Designing a nanobody against a Daphnia magna HMG box protein

How can one small binder suit a surface that is both oily and charged? The site on this HMG box domain-containing protein from Daphnia magna is mostly helical and sets aromatic and aliphatic side chains beside acidic ones. Burying the nonpolar groups sheds water favorably, while burying a charge without a partner is costly.

Target sequence: MKVKKEWKKLFYVIQRREGFERGIMTPQLALKNYIEIHTGKTITRRSTKLLSNFWESLTEDEKTFWYNVSITKNAGIKEKQKLVDEEIAEISQSLKSMTFDLLSSSSHVLKLPLSQSISSIWLFKSS

Starting nanobody (VHH) sequence: DVQLQASGGGSVQAGGSLRLSCVASQNISRMVRVGWYRQVPGSQRERVALIYVGGIRYAGSVEGRFTISRDNAKNSIYLQMNNLKPEDSAVYYCRASSLYDYWGQGTQVTVSS

Predicted structure:
């Protein structure tokens, strides 16, 4: 069934977008990664307070450096998310077309209310 | 653990120069920050100079007069202090950091007018 196929496709693409979002770098994570690479040691959960204290010891110009590192690292992720968002929009438009055509072909009386309800369910699902 | 030994302080007349040295017991190249701080009695330690991945930073009061450097082969951090002023008189501490802070014991600098 074409509508079910398109819903499944949309769900997969939304899951891919969420995967990119989980890869977003924070300034503190950028610092953590640098320390691990530079020292050759892994920062464990027990060392999280030490990392927090080290971050708090930085001046504003030092923190700005790590903010800029995070922006640079995230630029590629944001571009991939933009492309996925375009794909989501295309599938969403295809679903609206398919759903509207199905309801129009089946019944004139149900055309407007069901079309609106399906769009609302679809928008709710995508969030 | 890393131990830091600061040296090179002393008494000098205004306009003079001193070179501070800080020798580390272990490989200083693994430190993500190295720097020099100073403290006068009754005040908090203030940062004088810093080397970190983003570059070199100086306190405004010493910029153009002081130069920080490091020599990884000698496990040493240096502070060249030129055109010294009486207000530069303080105990000078070297610092090296990763997740832990390591401090030298300090070396006294006294500048006479």
């Amino acid at each position: 069934m074409k509508v079910k196929k398109e819903w499944k496709k949309l769900f997969y693409v939304i899951q891919r977008r969420e995967g990119f979002e989980r890869g977003i770098m924070t300034p503190q994570l950028a610092l953590k990664n640098y320390i691990e690479i530079h020292t050759g040691k892994t920062i464990t959960r027990r060392s999280t307070k030490l990392l927090s204290n080290f971050w708090e010891s930085l001046t504003e110009d030092e923190k700005t450096f790590w903010y800029n590192v995070s922006i640079t690292k995230n630029a590629g992720i944001k571009e991939k998310q933009k492309l996925v968002d375009e794909e989501i929009a295309e599938i969403s438009q295809s679903l609206k077309s398919m759903t509207f055509d199905l309801l129009s072909s089946s019944s004139h009386v149900l055309k407007l209310p069901l079309s609106q309800s399906i769009s609302s369910i679809w928008l709710f699902k995508s969030s | 653990d890393v131990q830091l030994q600061a040296s090179g302080g002393g008494s000098v007349q205004a306009g003079g120069s001193l070179r501070l040295s800080c020798v580390a017991s272990q490989n200083i190249s693994r430190m993500v920050r190295v720097g020099w701080y100073r403290q006068v009695p009754g005040s908090q330690r203030e940062r004088v100079a810093l080397i970190y991945v983003g570059g070199i930073r100086y306190a405004g009061s010493v910029e153009g007069r002081f130069t920080i450097s490091r020599d990884n082969a000698k496990n040493s951090i240096y502070l060249q202090m030129n055109n010294l002023k009486p207000e530069d008189s303080a105990v000078y501490y070297c610092r090296a950091s990763s997740l832990y802070d390591y401090w030298g014991q300090g070396t006294q600098v006294t500048v006479s007018s």

All structures and binding effects here are computed, and none is measured. Residues are numbered sequentially along each chain, without an antibody numbering scheme. Each mutant is made from and compared with the working design, the best so far, which is initially the starting nanobody.

1. What does aspartate in place of the binder's Arg30, in CDR1, do? Prediction: the modelled interaction stays about the same. Arginine rests on target Thr39 and hydrogen-bonds to its backbone, whereas aspartate only grazes His38 and Thr39. That bond seems to contribute little, and Arg30 stays.

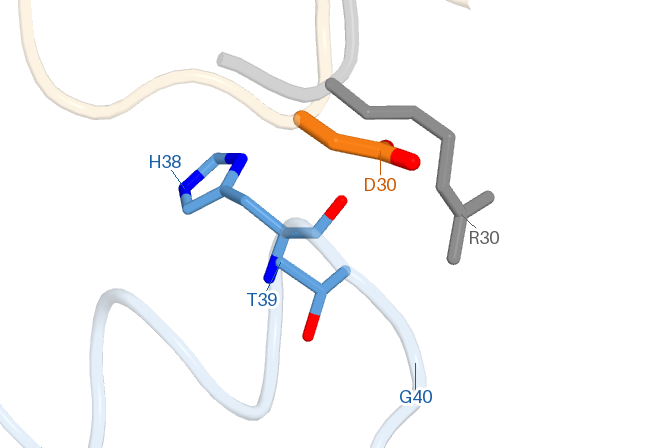
Aspartate in place of Arg30 near target His38, Thr39 and Gly40, with the old side chain gray, the new one orange and target residues blue. In every panel, a dashed line is a polar contact in that particular model; the description keeps to bonds found in a majority of the models.

2. What about proline in place of Val53, in the binder's CDR2? Prediction: the modelled interaction gets stronger. Both residues sit against target Tyr34, Phe65 and Trp66, but proline's ring may fit these aromatics better or steady the loop. Binder Arg33 gains contact with target Glu62, and framework Arg47 a hydrogen bond to target Thr59. Binder Arg30 loses its backbone bond and nears the target's like-charged Lys41. Pro53 joins the working design.

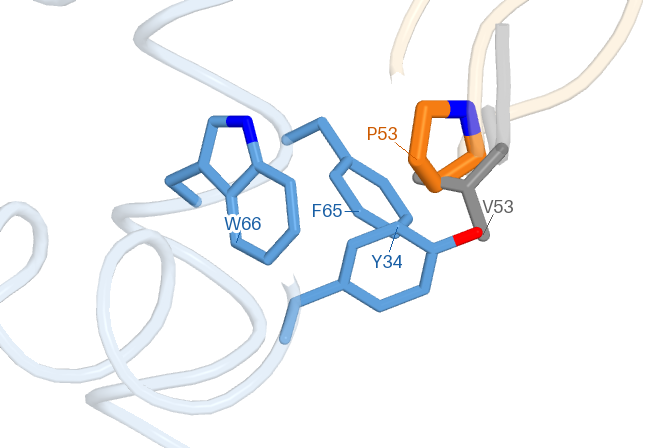
Proline in place of Val53, with target Tyr34, Phe65 and Trp66.

3. How does serine in place of the binder's CDR2 Leu50 fare? Prediction: there is little change in the modelled interaction. Leucine lies against target Glu62, while serine has no lasting contact. Binder Arg33 leaves target Phe54 and Leu58, and Arg47 loses its bond to Thr59. Binder Tyr52 gains packing and a hydrogen bond with target Trp66, perhaps compensating. Leucine is retained.

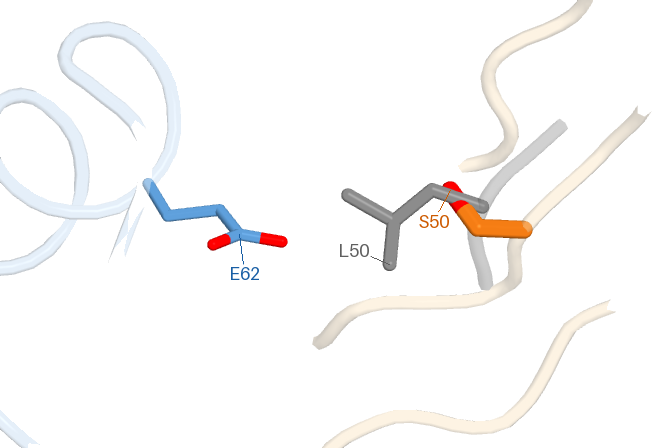
Serine in place of binder Leu50, with target Glu62.

4. What follows from isoleucine in place of the binder's Gly54, in CDR2? Prediction: the modelled interaction becomes far weaker. Glycine just brushes target Phe65, and the mutant cannot be placed reliably on the target. A side chain branched so near the backbone may crowd or strain the loop. Glycine remains.

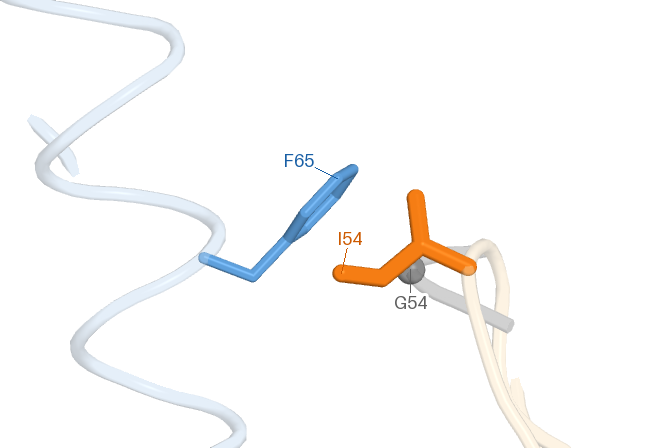
Isoleucine in place of Gly54, with target Phe65.

5. Does threonine in place of Ser98, in the binder's CDR3, matter? Prediction: the modelled interaction is essentially unchanged. Either residue only skims target Phe54, so the extra methyl group apparently finds little to do. Binder Arg30 moves away from target Lys41, and Arg33 from Leu58. The substitution is set aside.

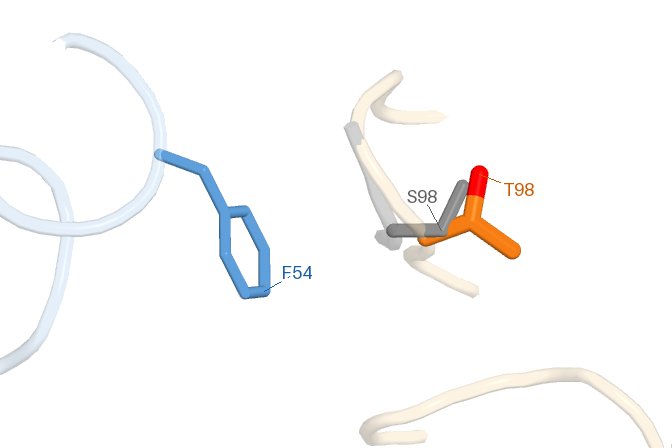
Threonine in place of Ser98, with target Phe54.

6. And lysine in place of the binder's Arg30? Prediction: modelled binding holds about level. Arginine sits near the positive charge of target Lys41, while lysine leans on Thr39. Neither keeping nor reversing the charge has mattered much, suggesting a permissive position. The working design keeps arginine.

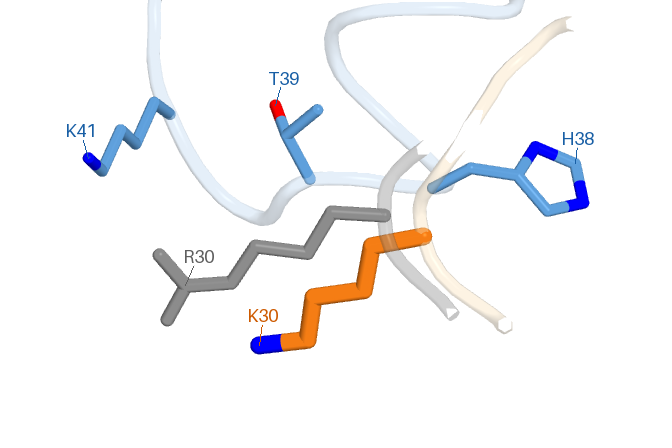
Lysine in place of Arg30, with target His38, Thr39 and Lys41.

7. What happens with aspartate in place of binder Pro53 and lysine in place of CDR3 Arg95? Prediction: a far weaker modelled interaction results. No dependable bound arrangement emerges. Proline contacts target Tyr34, Phe65 and Trp66, while Arg95 hardly reaches target Ser57. A charge among the aromatics is the likelier culprit, but the substitutions are not separated. Both are dropped.

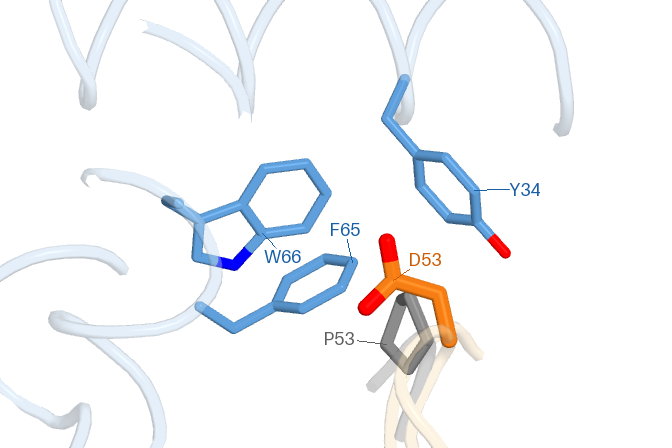
Aspartate in place of Pro53, laid onto the earlier design's pose, with target Tyr34, Phe65 and Trp66.

8. What comes of aspartate in place of binder Arg30 with phenylalanine in place of CDR2 Tyr52? Prediction: together they make the modelled interaction stronger. Asp30 rests on target Thr39 and removes the like-charge pairing with Lys41. Phe52 keeps tyrosine's contacts with target Glu62 and Phe65, perhaps at a lower cost in shedding water. Binder Leu99 loses contact with target Ile35. Asp30 alone is neutral in mutant 1, but that design lacks Pro53, so credit remains uncertain. Both are carried forward.

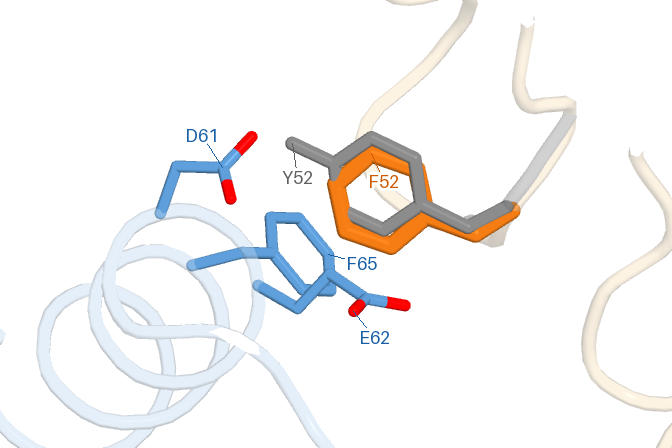
Phenylalanine in place of Tyr52, with target Asp61, Glu62 and Phe65.

9. How do leucine in place of the binder's CDR1 Val32 and arginine in place of its Pro53 fare? Prediction: the modelled interaction gets weaker. Position 32 still meets target Tyr34, Ile35 and Phe54, and position 53 still meets Tyr34, Phe65 and Trp66. Unchanged partners leave the loss unexplained, though either larger side chain might fit less well. Neither is kept.

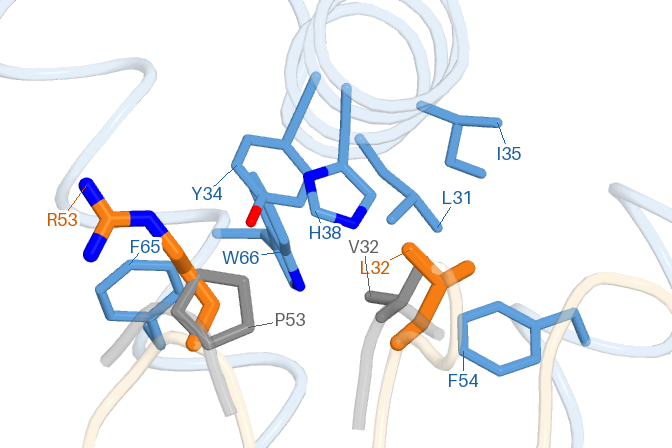
Leucine in place of Val32 and arginine in place of Pro53, with target Leu31, Tyr34, Ile35, His38, Phe54, Phe65 and Trp66.

10. What is the effect of asparagine in place of Tyr100, in the binder's CDR3? Prediction: the modelled interaction hardly shifts. Tyrosine lies against the target's Leu50, which the smaller, polar asparagine scarcely reaches. This contact appears dispensable, although Tyr100 stays.

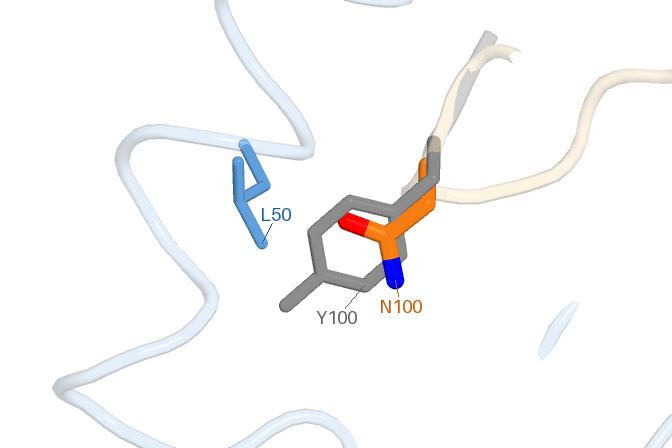
Asparagine in place of Tyr100, with target Leu50.

11. What about methionine in place of binder Asp30 with threonine in place of Ser98? Prediction: modelled strength is much as before. Methionine takes over the contact with target Thr39, and threonine adds faint touches on Ile35 and Thr39 to that on Phe54. Binder Met31 gains a backbone hydrogen bond to target His38, while Val32 leaves Ile35 and Arg33 loses its bond to the target's Ser57 backbone. These shifts may cancel, and neither substitution is adopted.

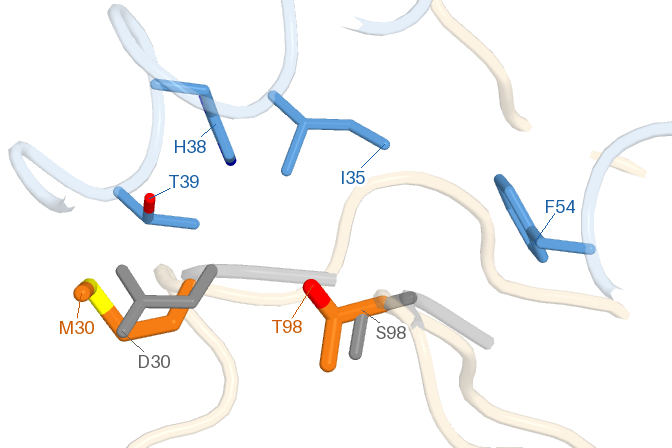
Methionine in place of Asp30 and threonine in place of Ser98, with target Ile35, His38, Thr39 and Phe54.

12. What does phenylalanine in place of the binder's CDR1 Arg33 do? Prediction: it weakens the modelled interaction. The ring keeps arginine's contacts with target Phe54 and Leu58 but cannot hydrogen-bond to Ser57 or form the salt bridge with Glu62. Binder Arg47 also loses its links to target Thr59 and Asp61, and Val32 leaves Phe54. Nonpolar contact alone seems insufficient here, so arginine stays.

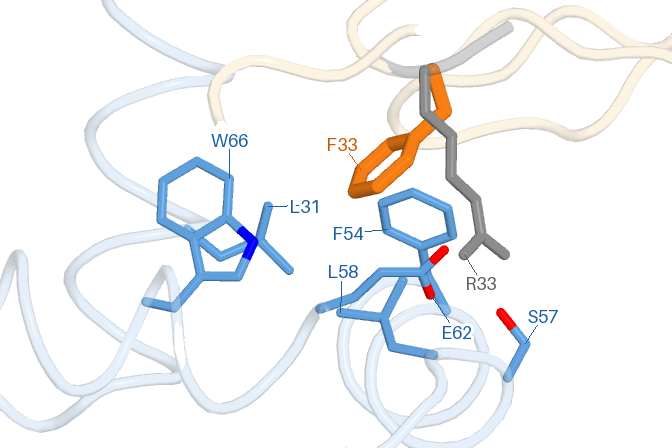
Phenylalanine in place of Arg33, with target Leu31, Phe54, Ser57, Leu58, Glu62 and Trp66.

13. How does threonine in place of binder Ser98 behave alone in the current working design? Prediction: the modelled interaction is about as strong as before. Serine grazes target Phe54, and threonine also grazes Ile35 and Thr39, probably too lightly to help. Binder Arg33 loses its bond to the target's Ser57 backbone. Serine is retained.

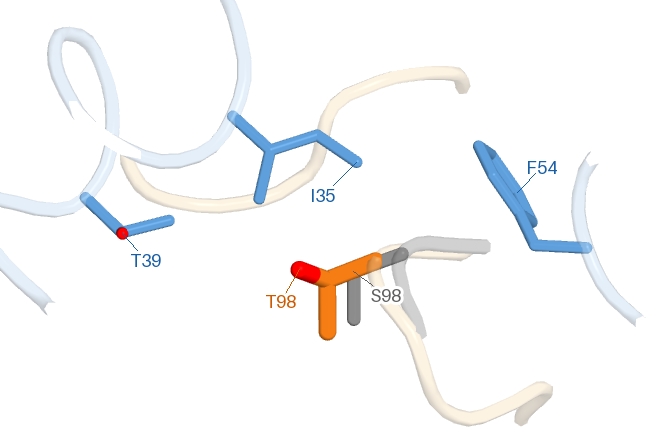
Threonine in place of Ser98, with target Ile35, Thr39 and Phe54.

14. And serine in place of the binder's Asp30? Prediction: no clear change appears in the modelled interaction. Both residues rest on target Thr39, though binder Ser97 slips off target Phe54. The negative charge seems unnecessary at position 30, but Asp30 remains.

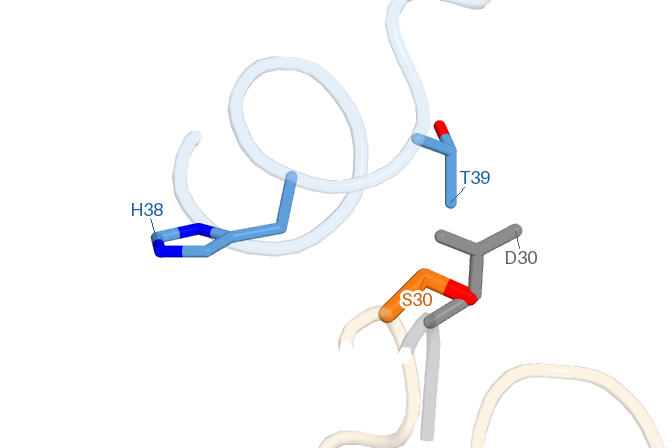
Serine in place of Asp30, with target His38 and Thr39.

15. What follows from valine in place of Ser97 and phenylalanine in place of Ser98, both in the binder's CDR3? Prediction: the modelled interaction gets much weaker. Valine keeps serine's contact with target Phe54, while phenylalanine trades a light touch there for packing against Ile35 and Thr39. Binder Asp30 gains a salt bridge with target Lys41, and Arg33 loses its bond to the Ser57 backbone. These contacts do not explain so large a loss, though added bulk may distort the loop. Both serines stay.

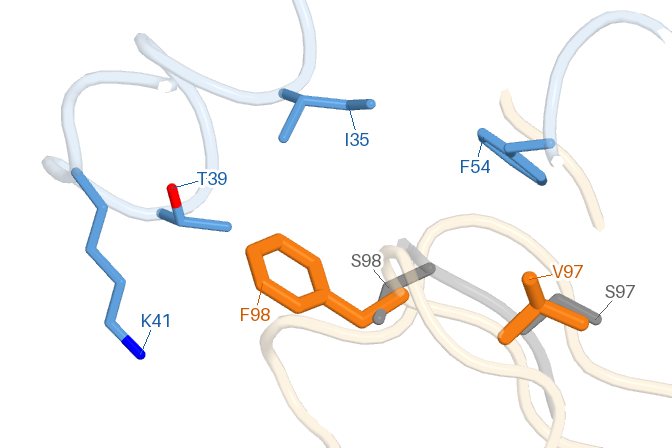
Valine in place of Ser97 and phenylalanine in place of Ser98, with target Ile35, Thr39, Lys41 and Phe54.

16. What happens with aspartate in place of the binder's Gly54? Prediction: the modelled interaction grows stronger. Aspartate settles against target Phe65, which glycine only brushes. Binder Val32 gains contact with target Leu31, Phe52 with Trp66, and Arg57 hydrogen-bonds to the Asp61 backbone. Binder Arg33 loses packing against Leu58 and Glu62, and Ser97 against target Phe54. Unlike isoleucine, aspartate is unbranched next to the backbone and often suits turns, which may explain the contrast. Asp54 enters the working design.

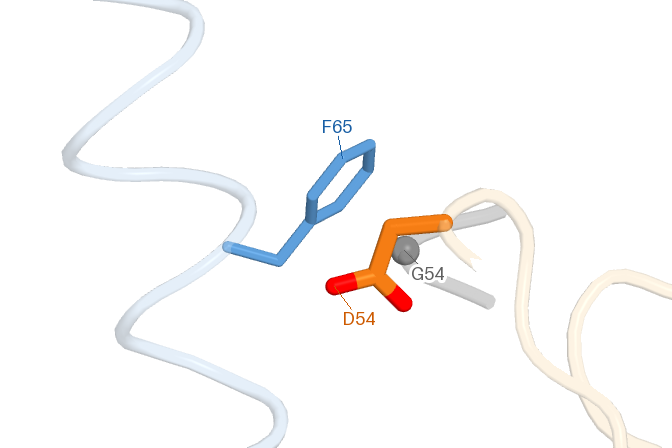
Aspartate in place of Gly54, with target Phe65.

17. How does phenylalanine in place of binder Ser98 fare alone? Prediction: the result is a weaker modelled interaction. Serine skims target Ile35 and Phe54, while the ring presses against Ile35 and Thr39. Binder Ser97 regains target Phe54, but Val32 loses Leu31 and Leu99 loses Ile43. Since threonine is tolerated, the larger ring may be displacing its neighbors. Ser98 stays.

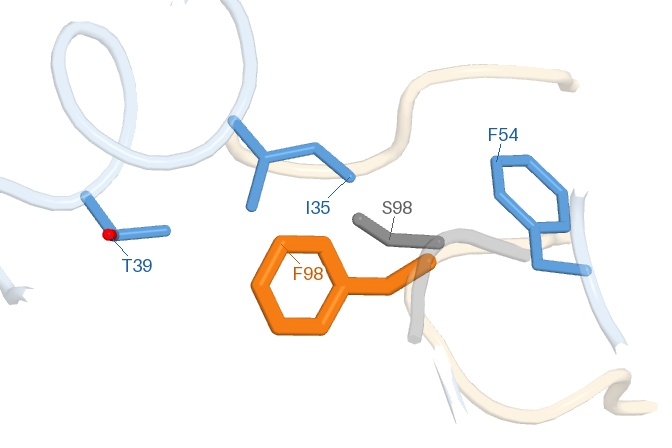
Phenylalanine in place of Ser98, with target Ile35, Thr39 and Phe54.

18. What does glutamate in place of the binder's CDR2 Arg57 do? Prediction: the modelled interaction weakens sharply. Arginine forms a salt bridge with target Asp61 and hydrogen-bonds to its backbone, whereas the mutant has no trustworthy bound structure. Glutamate probably replaces attraction with repulsion from target Asp61 and Glu62. Arg57 is kept.

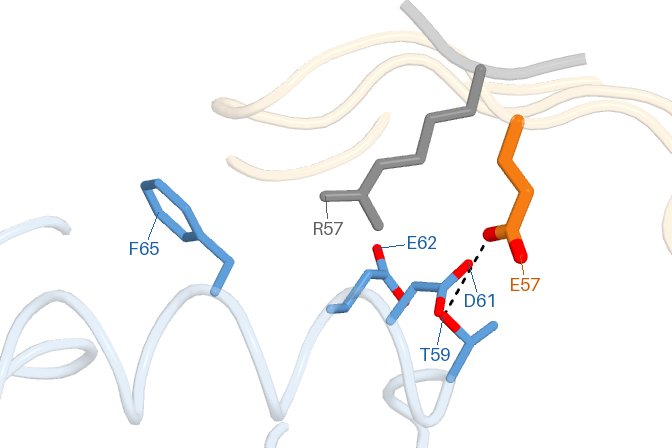
Glutamate in place of Arg57, with target Thr59, Asp61, Glu62 and Phe65.

The best design overall is mutant 16, carrying Asp30, Phe52, Pro53 and Asp54. Its modelled interaction is far stronger than the starting nanobody's, and its predicted interface is moderately confident.

Final sequence: DVQLQASGGGSVQAGGSLRLSCVASQNISDMVRVGWYRQVPGSQRERVALIFPDGIRYAGSVEGRFTISRDNAKNSIYLQMNNLKPEDSAVYYCRASSLYDYWGQGTQVTVSS

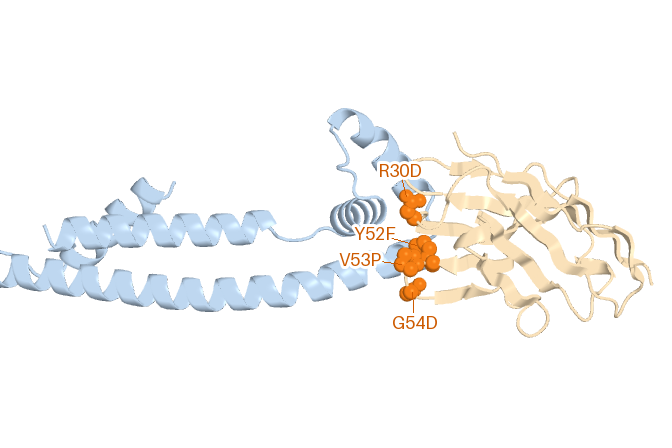
The final complex, with the target pale blue, the binder pale orange and the side chains that differ from the start as orange spheres.

What does this target want from a binder? The predictions favor positive side chains facing its acidic patch: binder Arg33 at target Ser57 and Glu62, and Arg57 at Asp61. Framework Arg47 bridges to both acids, though it is never varied. Against target Tyr34, Phe65 and Trp66, they favor compact proline at binder position 53, flanked by aspartate at 54 and by phenylalanine at 52, whose separate benefit is unproven. Binder Val32 and Leu99 cover the nonpolar surface around target Ile35, although their importance is not tested in isolation.

Binder position 30 accepts varied side chains, and 50 and 100 each tolerate a smaller polar one. The predictions favor keeping position 98 small, and they argue against isoleucine at 54, phenylalanine at 33 and a negative charge at 57. Less certainly, since it appears only in paired substitutions, they also argue against a charged residue at 53.